# Side-chain swaps in a nanobody against an RCK N-terminal domain protein

The target is an RCK N-terminal domain-containing protein from Chloroflexota.

Target sequence: MRIWLIGADQAGTAALQQLRKNPDIEVVVSDAIEKPRAVEKRVIARVDYVESVTPANINQLARRVRPDIILIDRGALQRAFSRLSEGFAFAESIQNEIAAASDIPCITL

Starting nanobody, numbered sequentially along the chain: QVQLAESGGGLVQPGGSLRLSCSASGGTDGIYIEGWYRQAPGKQRELVASIIDYNNGKTNYADSVKGRFTISRDNVEKRVYLEMNNLKPEDTAVYYCNALVELTLYWGQGTQVTVSS

A model of the two together, with the target as the first chain:
Amino acid sequence: MRIWLIGADQAGTAALQQLRKNPDIEVVVSDAIEKPRAVEKRVIARVDYVESVTPANINQLARRVRPDIILIDRGALQRAFSRLSEGFAFAESIQNEIAAASDIPCITL
Amino acid sequence: QVQLAESGGGLVQPGGSLRLSCSASGGTDGIYIEGWYRQAPGKQRELVASIIDYNNGKTNYADSVKGRFTISRDNVEKRVYLEMNNLKPEDTAVYYCNALVELTLYWGQGTQVTVSS
């Protein structure tokens, strides 16, 4: 099973640590930044892709990644908008649009 | 601990149909996704079909089976089905059901499907 983890902040880092216990799971990790929490904590040496995932590009990126399932770290999206007064609302709206646009099943952490 | 058991495999002629069933028992709360994978001799295991739990049952199919295979779930009986129609010799494989329960992956033992004239 190939899992695409979008975002490697707090929830994504915890998910990586749990998923790696299963030998039949391959995790492909992306984050909008090069050194998210999972890299800072040395859970992984680097992300596989430094990408800002959007409703417009998720299916094109998924054709490259070829995942069976997508996991979305909500906290990683919230981090991108934490400086805006309505940042949580934007992050939640974008997350919902990404999940709706995806041909691949998405689960938000 | 989740346990998965496949049934419904067998020998069928080209153009025929089979229905695979997967039963789940044990701690089935928190299922993220259920699916069917297949492995032919000398090939890598590949996704056939998957269905997400509790999210309007969004499905995913391998291109090679689209329009011929249908995945469905019975939430009352905790069963996942794979309806296989218009079967071809290249569909010959061991079929495995699986489930991602939260972040742990479980597999069935597999059921043989053979398509031969």

All structures and binding effects here are computed predictions that only experiments could confirm.

## Round 1: L103M + L105M

Two leucines in the binder's CDR3 become methionine. Leu103 rests against target Ala15, Gln18 and Leu19, while Leu105 contacts target Met1, Asp24 and Ile25 and makes a backbone hydrogen bond to Asn22.

Predicted affinity falls sharply. Met103 adds target Leu71 and a backbone bond to Asn22, but Met105 loses Asp24, and binder Ile52 loses target Ile107. Flexible methionine may fit less snugly than leucine, though neither swap can be blamed alone.

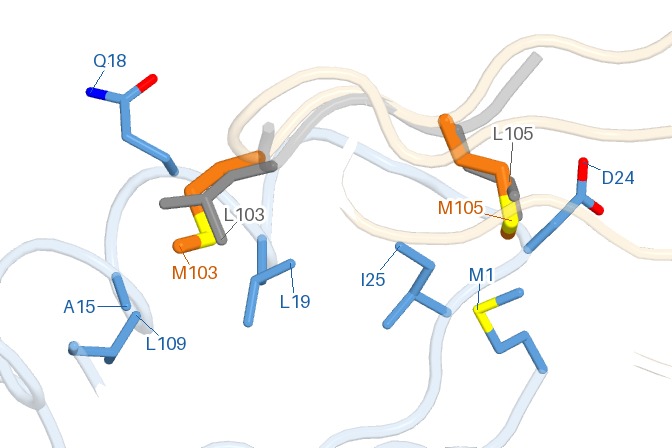
L103M + L105M near target Met1, Gln18, Leu19 and Ile25, with old side chains gray, new ones orange and target residues blue. The close-ups each come from a single predicted structure, whose polar contacts are dashed; a bond that most other predictions lack is treated as absent in the text.

## Round 2: L103V

Binder Leu103 alone is shortened to valine at the helical patch formed by target Ala15, Gln18 and Leu19.

The result is a steep fall in predicted affinity. The variant cannot be placed reliably on the target, so its contacts are unknown. Valine branches close to the backbone and may not reach the helix as leucine does.

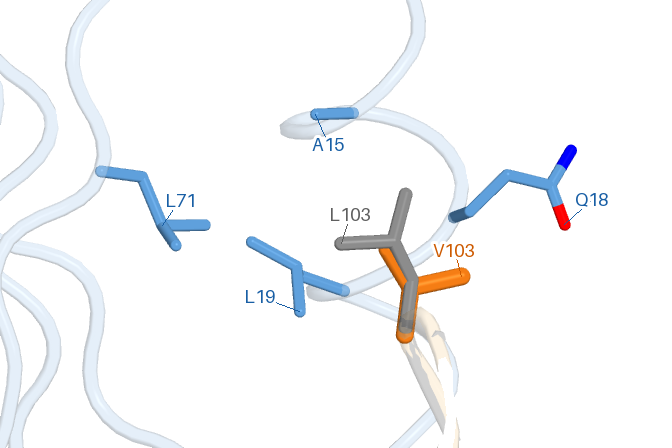
L103V with target Ala15, Gln18, Leu19 and Leu71.

## Round 3: I33W

In the binder's CDR1, Ile33 lies against target Ile69 and Pro105. Tryptophan takes its place.

Predicted affinity holds about level, and the starting design remains the current lead. Trp33 keeps Ile69 and trades Pro105 for Met1, while binder Leu105 loses target Asp24. There seems to be room for a large ring but no net reward.

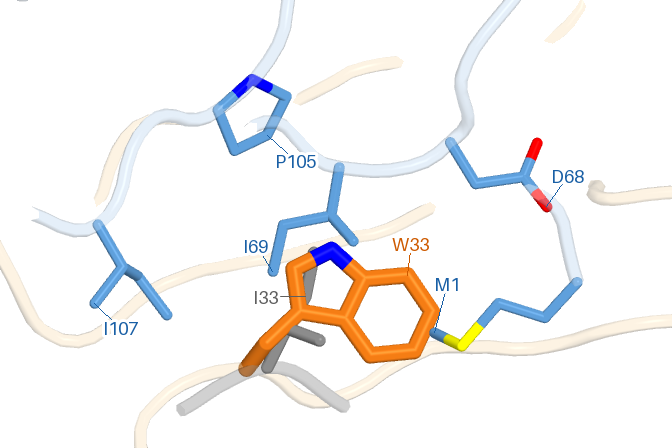
I33W with target Met1, Ile69 and Pro105.

## Round 4: L100Y

Tyrosine replaces binder Leu100, a CDR3 residue that only grazes target Ile3, Ile25 and Ile69.

Predicted affinity falls a long way, and no dependable binding arrangement emerges. Light contact need not mean spare room: this greasy spot may be too tight for a ring and offer no partner for a hydroxyl.

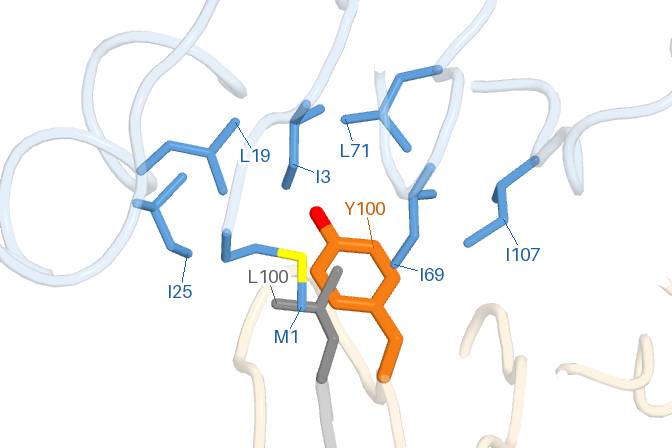
L100Y with target Ile3, Ile25 and Ile69.

## Round 5: I52V

Ile52, in the binder's CDR2, touches target Pro105 and Ile107. Valine shortens it by one carbon.

There is little change in predicted affinity, and the swap is not kept. Val52 retains Pro105 but no longer reaches Ile107, suggesting that isoleucine gains little from that contact.

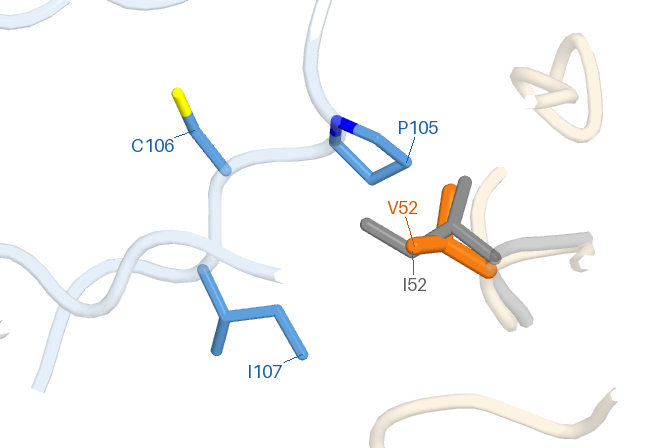
I52V with target Pro105, Cys106 and Ile107.

## Round 6: L105W

Binder Leu105, nestled against target Met1, Asp24 and Ile25, becomes tryptophan.

A large fall in predicted affinity follows. The model finds no convincing placement for this variant, perhaps because the rigid indole is too bulky for the space leucine fills.

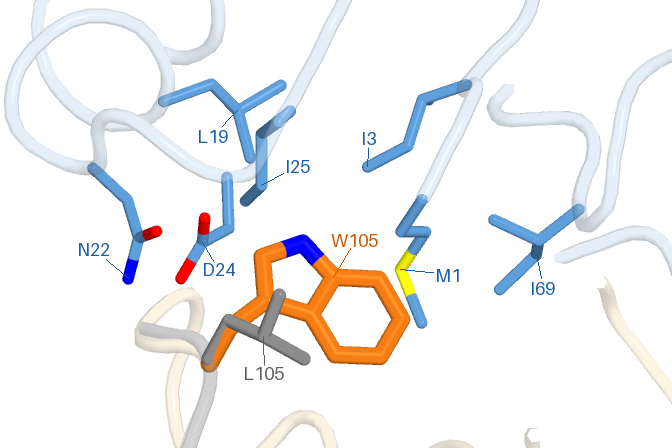
L105W, laid onto the earlier design's pose, with target Met1, Asn22, Asp24 and Ile25.

## Round 7: L105G

Glycine removes the side chain of binder Leu105, which meets target Met1, Asp24 and Ile25.

Predicted affinity falls steeply. The backbone bond to target Asn22 survives, but the packing disappears, and binder Trp107 loses its hydrogen bond to target Asp24. The backbone bond evidently cannot compensate, and glycine may also loosen the loop.

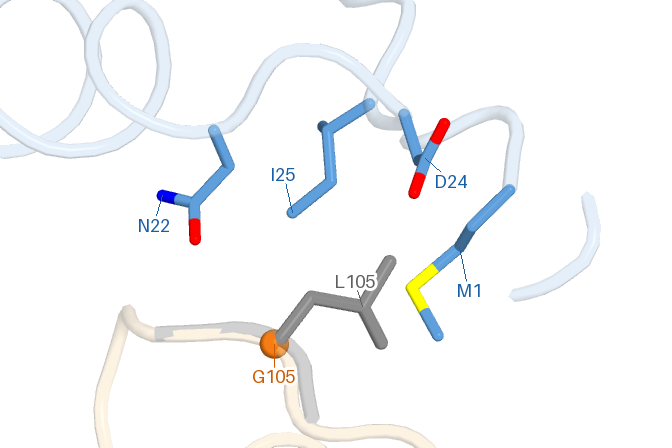
L105G with target Met1, Asn22, Asp24 and Ile25.

## Round 8: L105Q

Polar glutamine replaces binder Leu105 beside target Met1, Asp24 and Ile25.

Predicted affinity falls, though less than with glycine. Gln105 keeps Met1, Ile25 and the backbone bond to Asn22, but loses Asp24. It probably fills part of the space while paying a price for putting an amide against nonpolar neighbors.

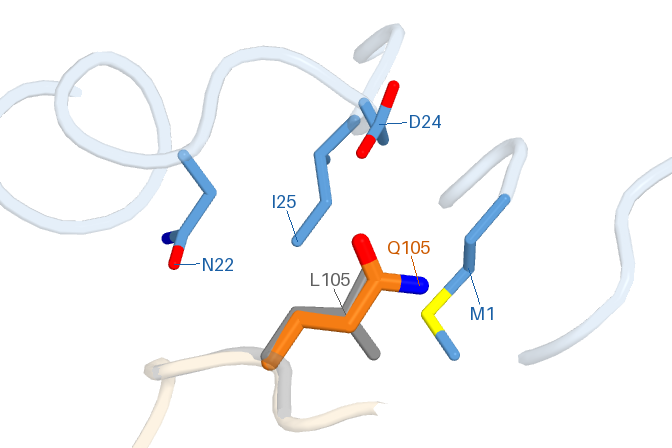
L105Q with target Met1, Asn22, Asp24 and Ile25.

## Round 9: Y32W + E34M

Two binder CDR1 residues change. Tyr32, which leans on target Ile107, becomes tryptophan, and Glu34, which has no lasting target contact, becomes methionine.

Predicted affinity rises, and this variant becomes the current lead. Trp32 spans target Leu71, Ile107 and Leu109, and binder Asn60 gains a hydrogen bond to the backbone of target Asp68. Met34 makes no lasting contact either. Broader coverage of a hydrophobic surface is a plausible cause, but removing the glutamate's charge could also contribute.

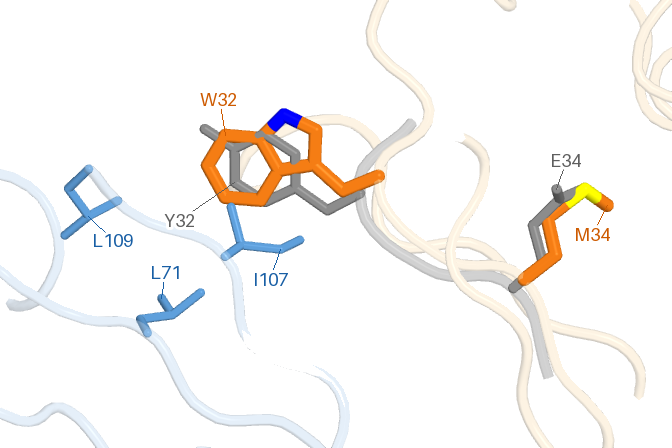
Y32W + E34M with target Leu71, Ile107 and Leu109.

## Round 10: L105Y

In the current lead, binder Leu105 contacts target Met1 and Ile25. It is swapped for tyrosine.

Predicted affinity falls heavily, leaving the complex without a trustworthy geometry. Together with the tryptophan result, this suggests that the site cannot accommodate a large aromatic ring.

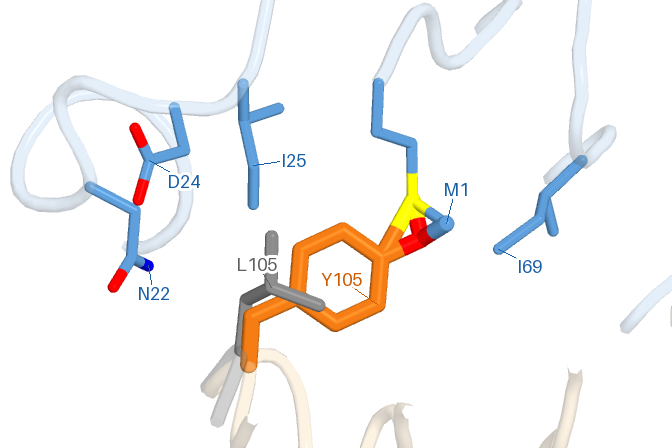
L105Y with target Met1, Asn22, Asp24 and Ile25.

## Round 11: I52L

Binder Ile52, which touches only target Pro105 in the current lead, becomes its isomer leucine.

With this swap predicted affinity rises, so it joins Y32W + E34M in the current lead. Leu52 contacts both Pro105 and Ile107. Since losing Ile107 cost little with valine, the gain probably reflects how well leucine's more distant branch fits, beyond simply making contact.

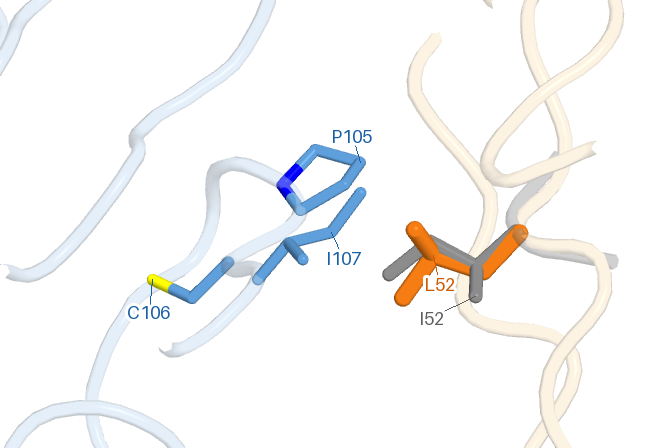
I52L with target Pro105, Cys106 and Ile107.

## Round 12: L52F + L105N

Binder Leu52, on target Pro105 and Ile107, becomes phenylalanine. Binder Leu105, on target Met1 and Ile25, becomes asparagine.

The pair brings a sharp fall in predicted affinity. Both positions keep their partners, with Phe52 adding target Cys106 and Asn105 a backbone bond to target Asn22. Binder Leu100 now presses on target Ile69, but binder Asn60 loses its bond to target Asp68. The glutamine result makes polar Asn105 a suspect, although the ring's effect is not isolated.

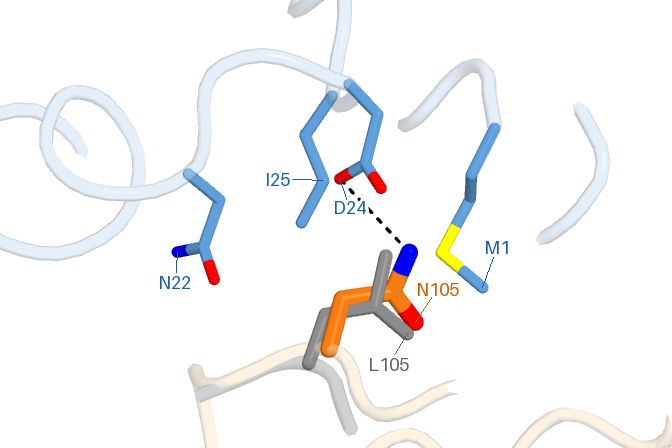
L105N with target Met1, Asn22, Asp24 and Ile25.

## Round 13: I33L + N55G

Leucine replaces binder Ile33, next to target Ile69 and Pro105. Glycine replaces binder Asn55, a CDR2 residue with no persistent target contact.

Predicted affinity is essentially unchanged, so the current lead stands. Leu33 keeps only Ile69, and Gly55 stays clear of the target. Binder Trp32 loses target Leu71, while binder Leu105 regains its backbone bond to target Asn22. These shifts may be minor or may cancel.

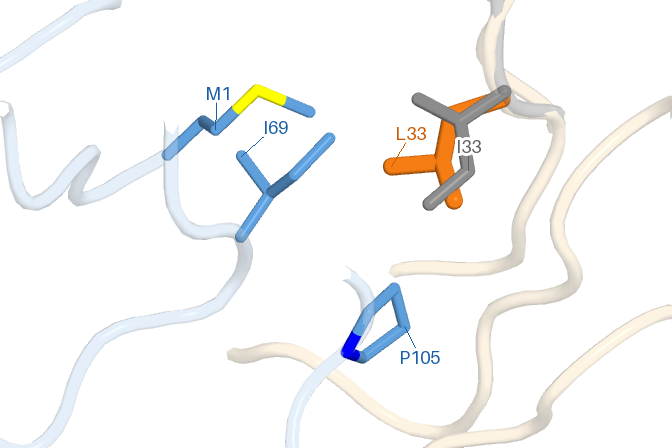
I33L with target Met1, Ile69 and Pro105.

## Round 14: G57E + T104V

Binder Gly57 in CDR2, which makes no regular target contact, becomes glutamate. Binder Thr104 in CDR3, which brushes target Gln18, becomes valine.

Predicted affinity hardly moves, and neither swap is carried forward. Glu57 finds no stable partner, and Val104 likewise just skims Gln18. Both positions seem too peripheral for these changes in polarity to matter.

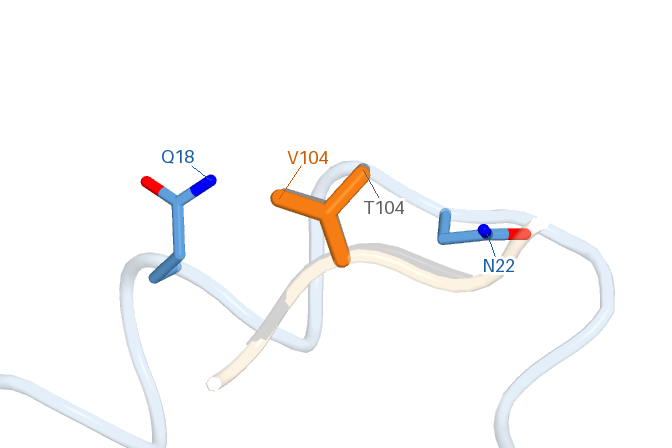
T104V with target Gln18 and Asn22.

## Round 15: I33L + Y54T

Binder Ile33, on target Ile69 and Pro105, again becomes leucine. Binder Tyr54, a CDR2 residue touching target Ile107, becomes threonine.

The pair leaves predicted affinity about where it was and is set aside. Leu33 loses Pro105, Thr54 loses its hold on the target, and binder Leu105 recovers its backbone bond to target Asn22. The tyrosine may be dispensable because binder Trp32 and Leu52 also cover target Ile107.

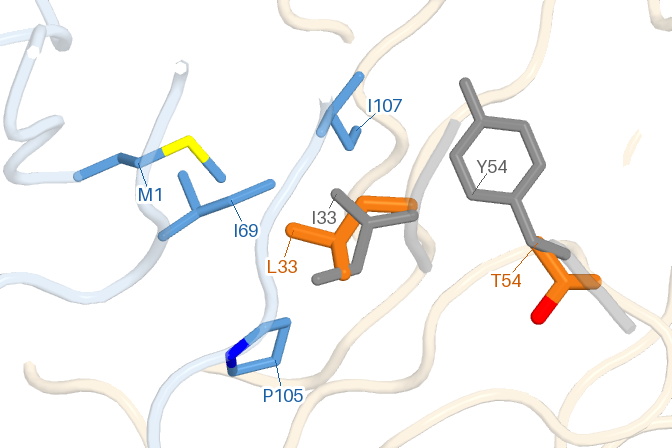
I33L + Y54T with target Met1, Ile69, Pro105 and Ile107.

## Round 16: I33L

The same swap of binder Ile33, which contacts target Ile69 and Pro105, is now made alone.

Predicted affinity stays much the same, and the current lead keeps isoleucine. Leu33 holds Ile69 but not Pro105, and binder Trp32 loses target Leu71. This suggests that N55G and Y54T were also near neutral, and that the Leu71 contact alone does not explain the gain in round 9.

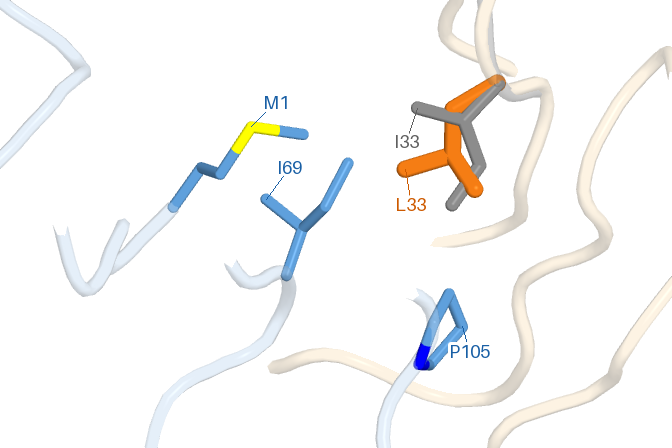
I33L with target Met1, Ile69 and Pro105.

## Round 17: L103I

Isoleucine replaces binder Leu103 against target Ala15, Gln18 and Leu19.

Predicted affinity falls markedly. Ile103 keeps Gln18 and Leu19 but loses Ala15, and binder Asn60 loses its bond to the backbone of target Asp68. Size and hydrophobicity hardly differ, so shape is the likely cause: like valine, isoleucine branches next to the backbone.

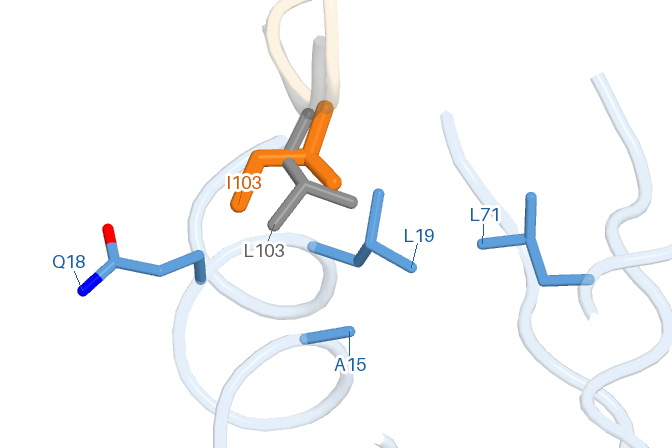
L103I with target Ala15, Gln18, Leu19 and Leu71.

## The resulting design

The best design overall carries Y32W + E34M + I52L. Its predicted affinity is higher than that of the starting nanobody, and its interface is modelled with confidence.

Final sequence: QVQLAESGGGLVQPGGSLRLSCSASGGTDGIWIMGWYRQAPGKQRELVASILDYNNGKTNYADSVKGRFTISRDNVEKRVYLEMNNLKPEDTAVYYCNALVELTLYWGQGTQVTVSS

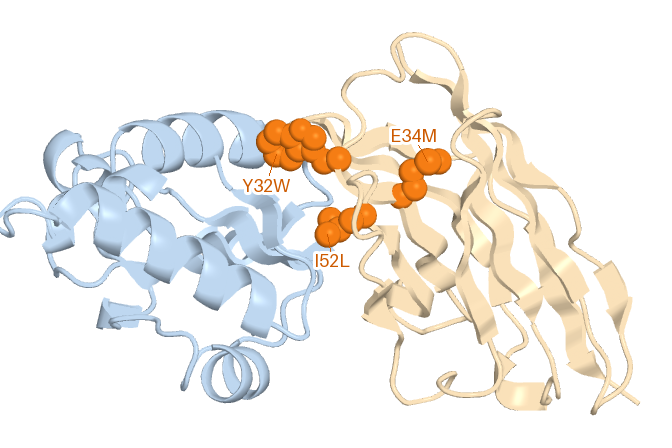
The whole final complex, with the target pale blue, the binder pale orange and side chains that differ from the start as orange spheres.

## What this target wants from a binder

The predictions favor leucines in CDR3: binder Leu103 against target Ala15, Gln18 and Leu19, and binder Leu105 against target Met1 and Ile25. They argue against valine or isoleucine at 103, against glycine, amides or large rings at 105, against methionine at both together, and against tyrosine at 100.

The predicted gains come near target Pro105, Ile107 and Leu109. They favor leucine at binder position 52 and tryptophan at 32, the latter tested only alongside Met34. Binder position 33 accepts varied hydrophobic side chains, and the swaps tried at 54, 55, 57 and 104 make little difference.

Hydrogen bonds complete the modelled interface: binder Tyr37 to target Asp68, Asn60 to the Asp68 backbone, Lys58 to the Ser102 backbone and Trp107 to Asp24. These binder residues, along with Leu47 against target Asp68, were never swapped, so keeping them is the cautious choice. Overall, the predictions favor hydrophobic side chains of well-matched shape over added bulk or extra contacts.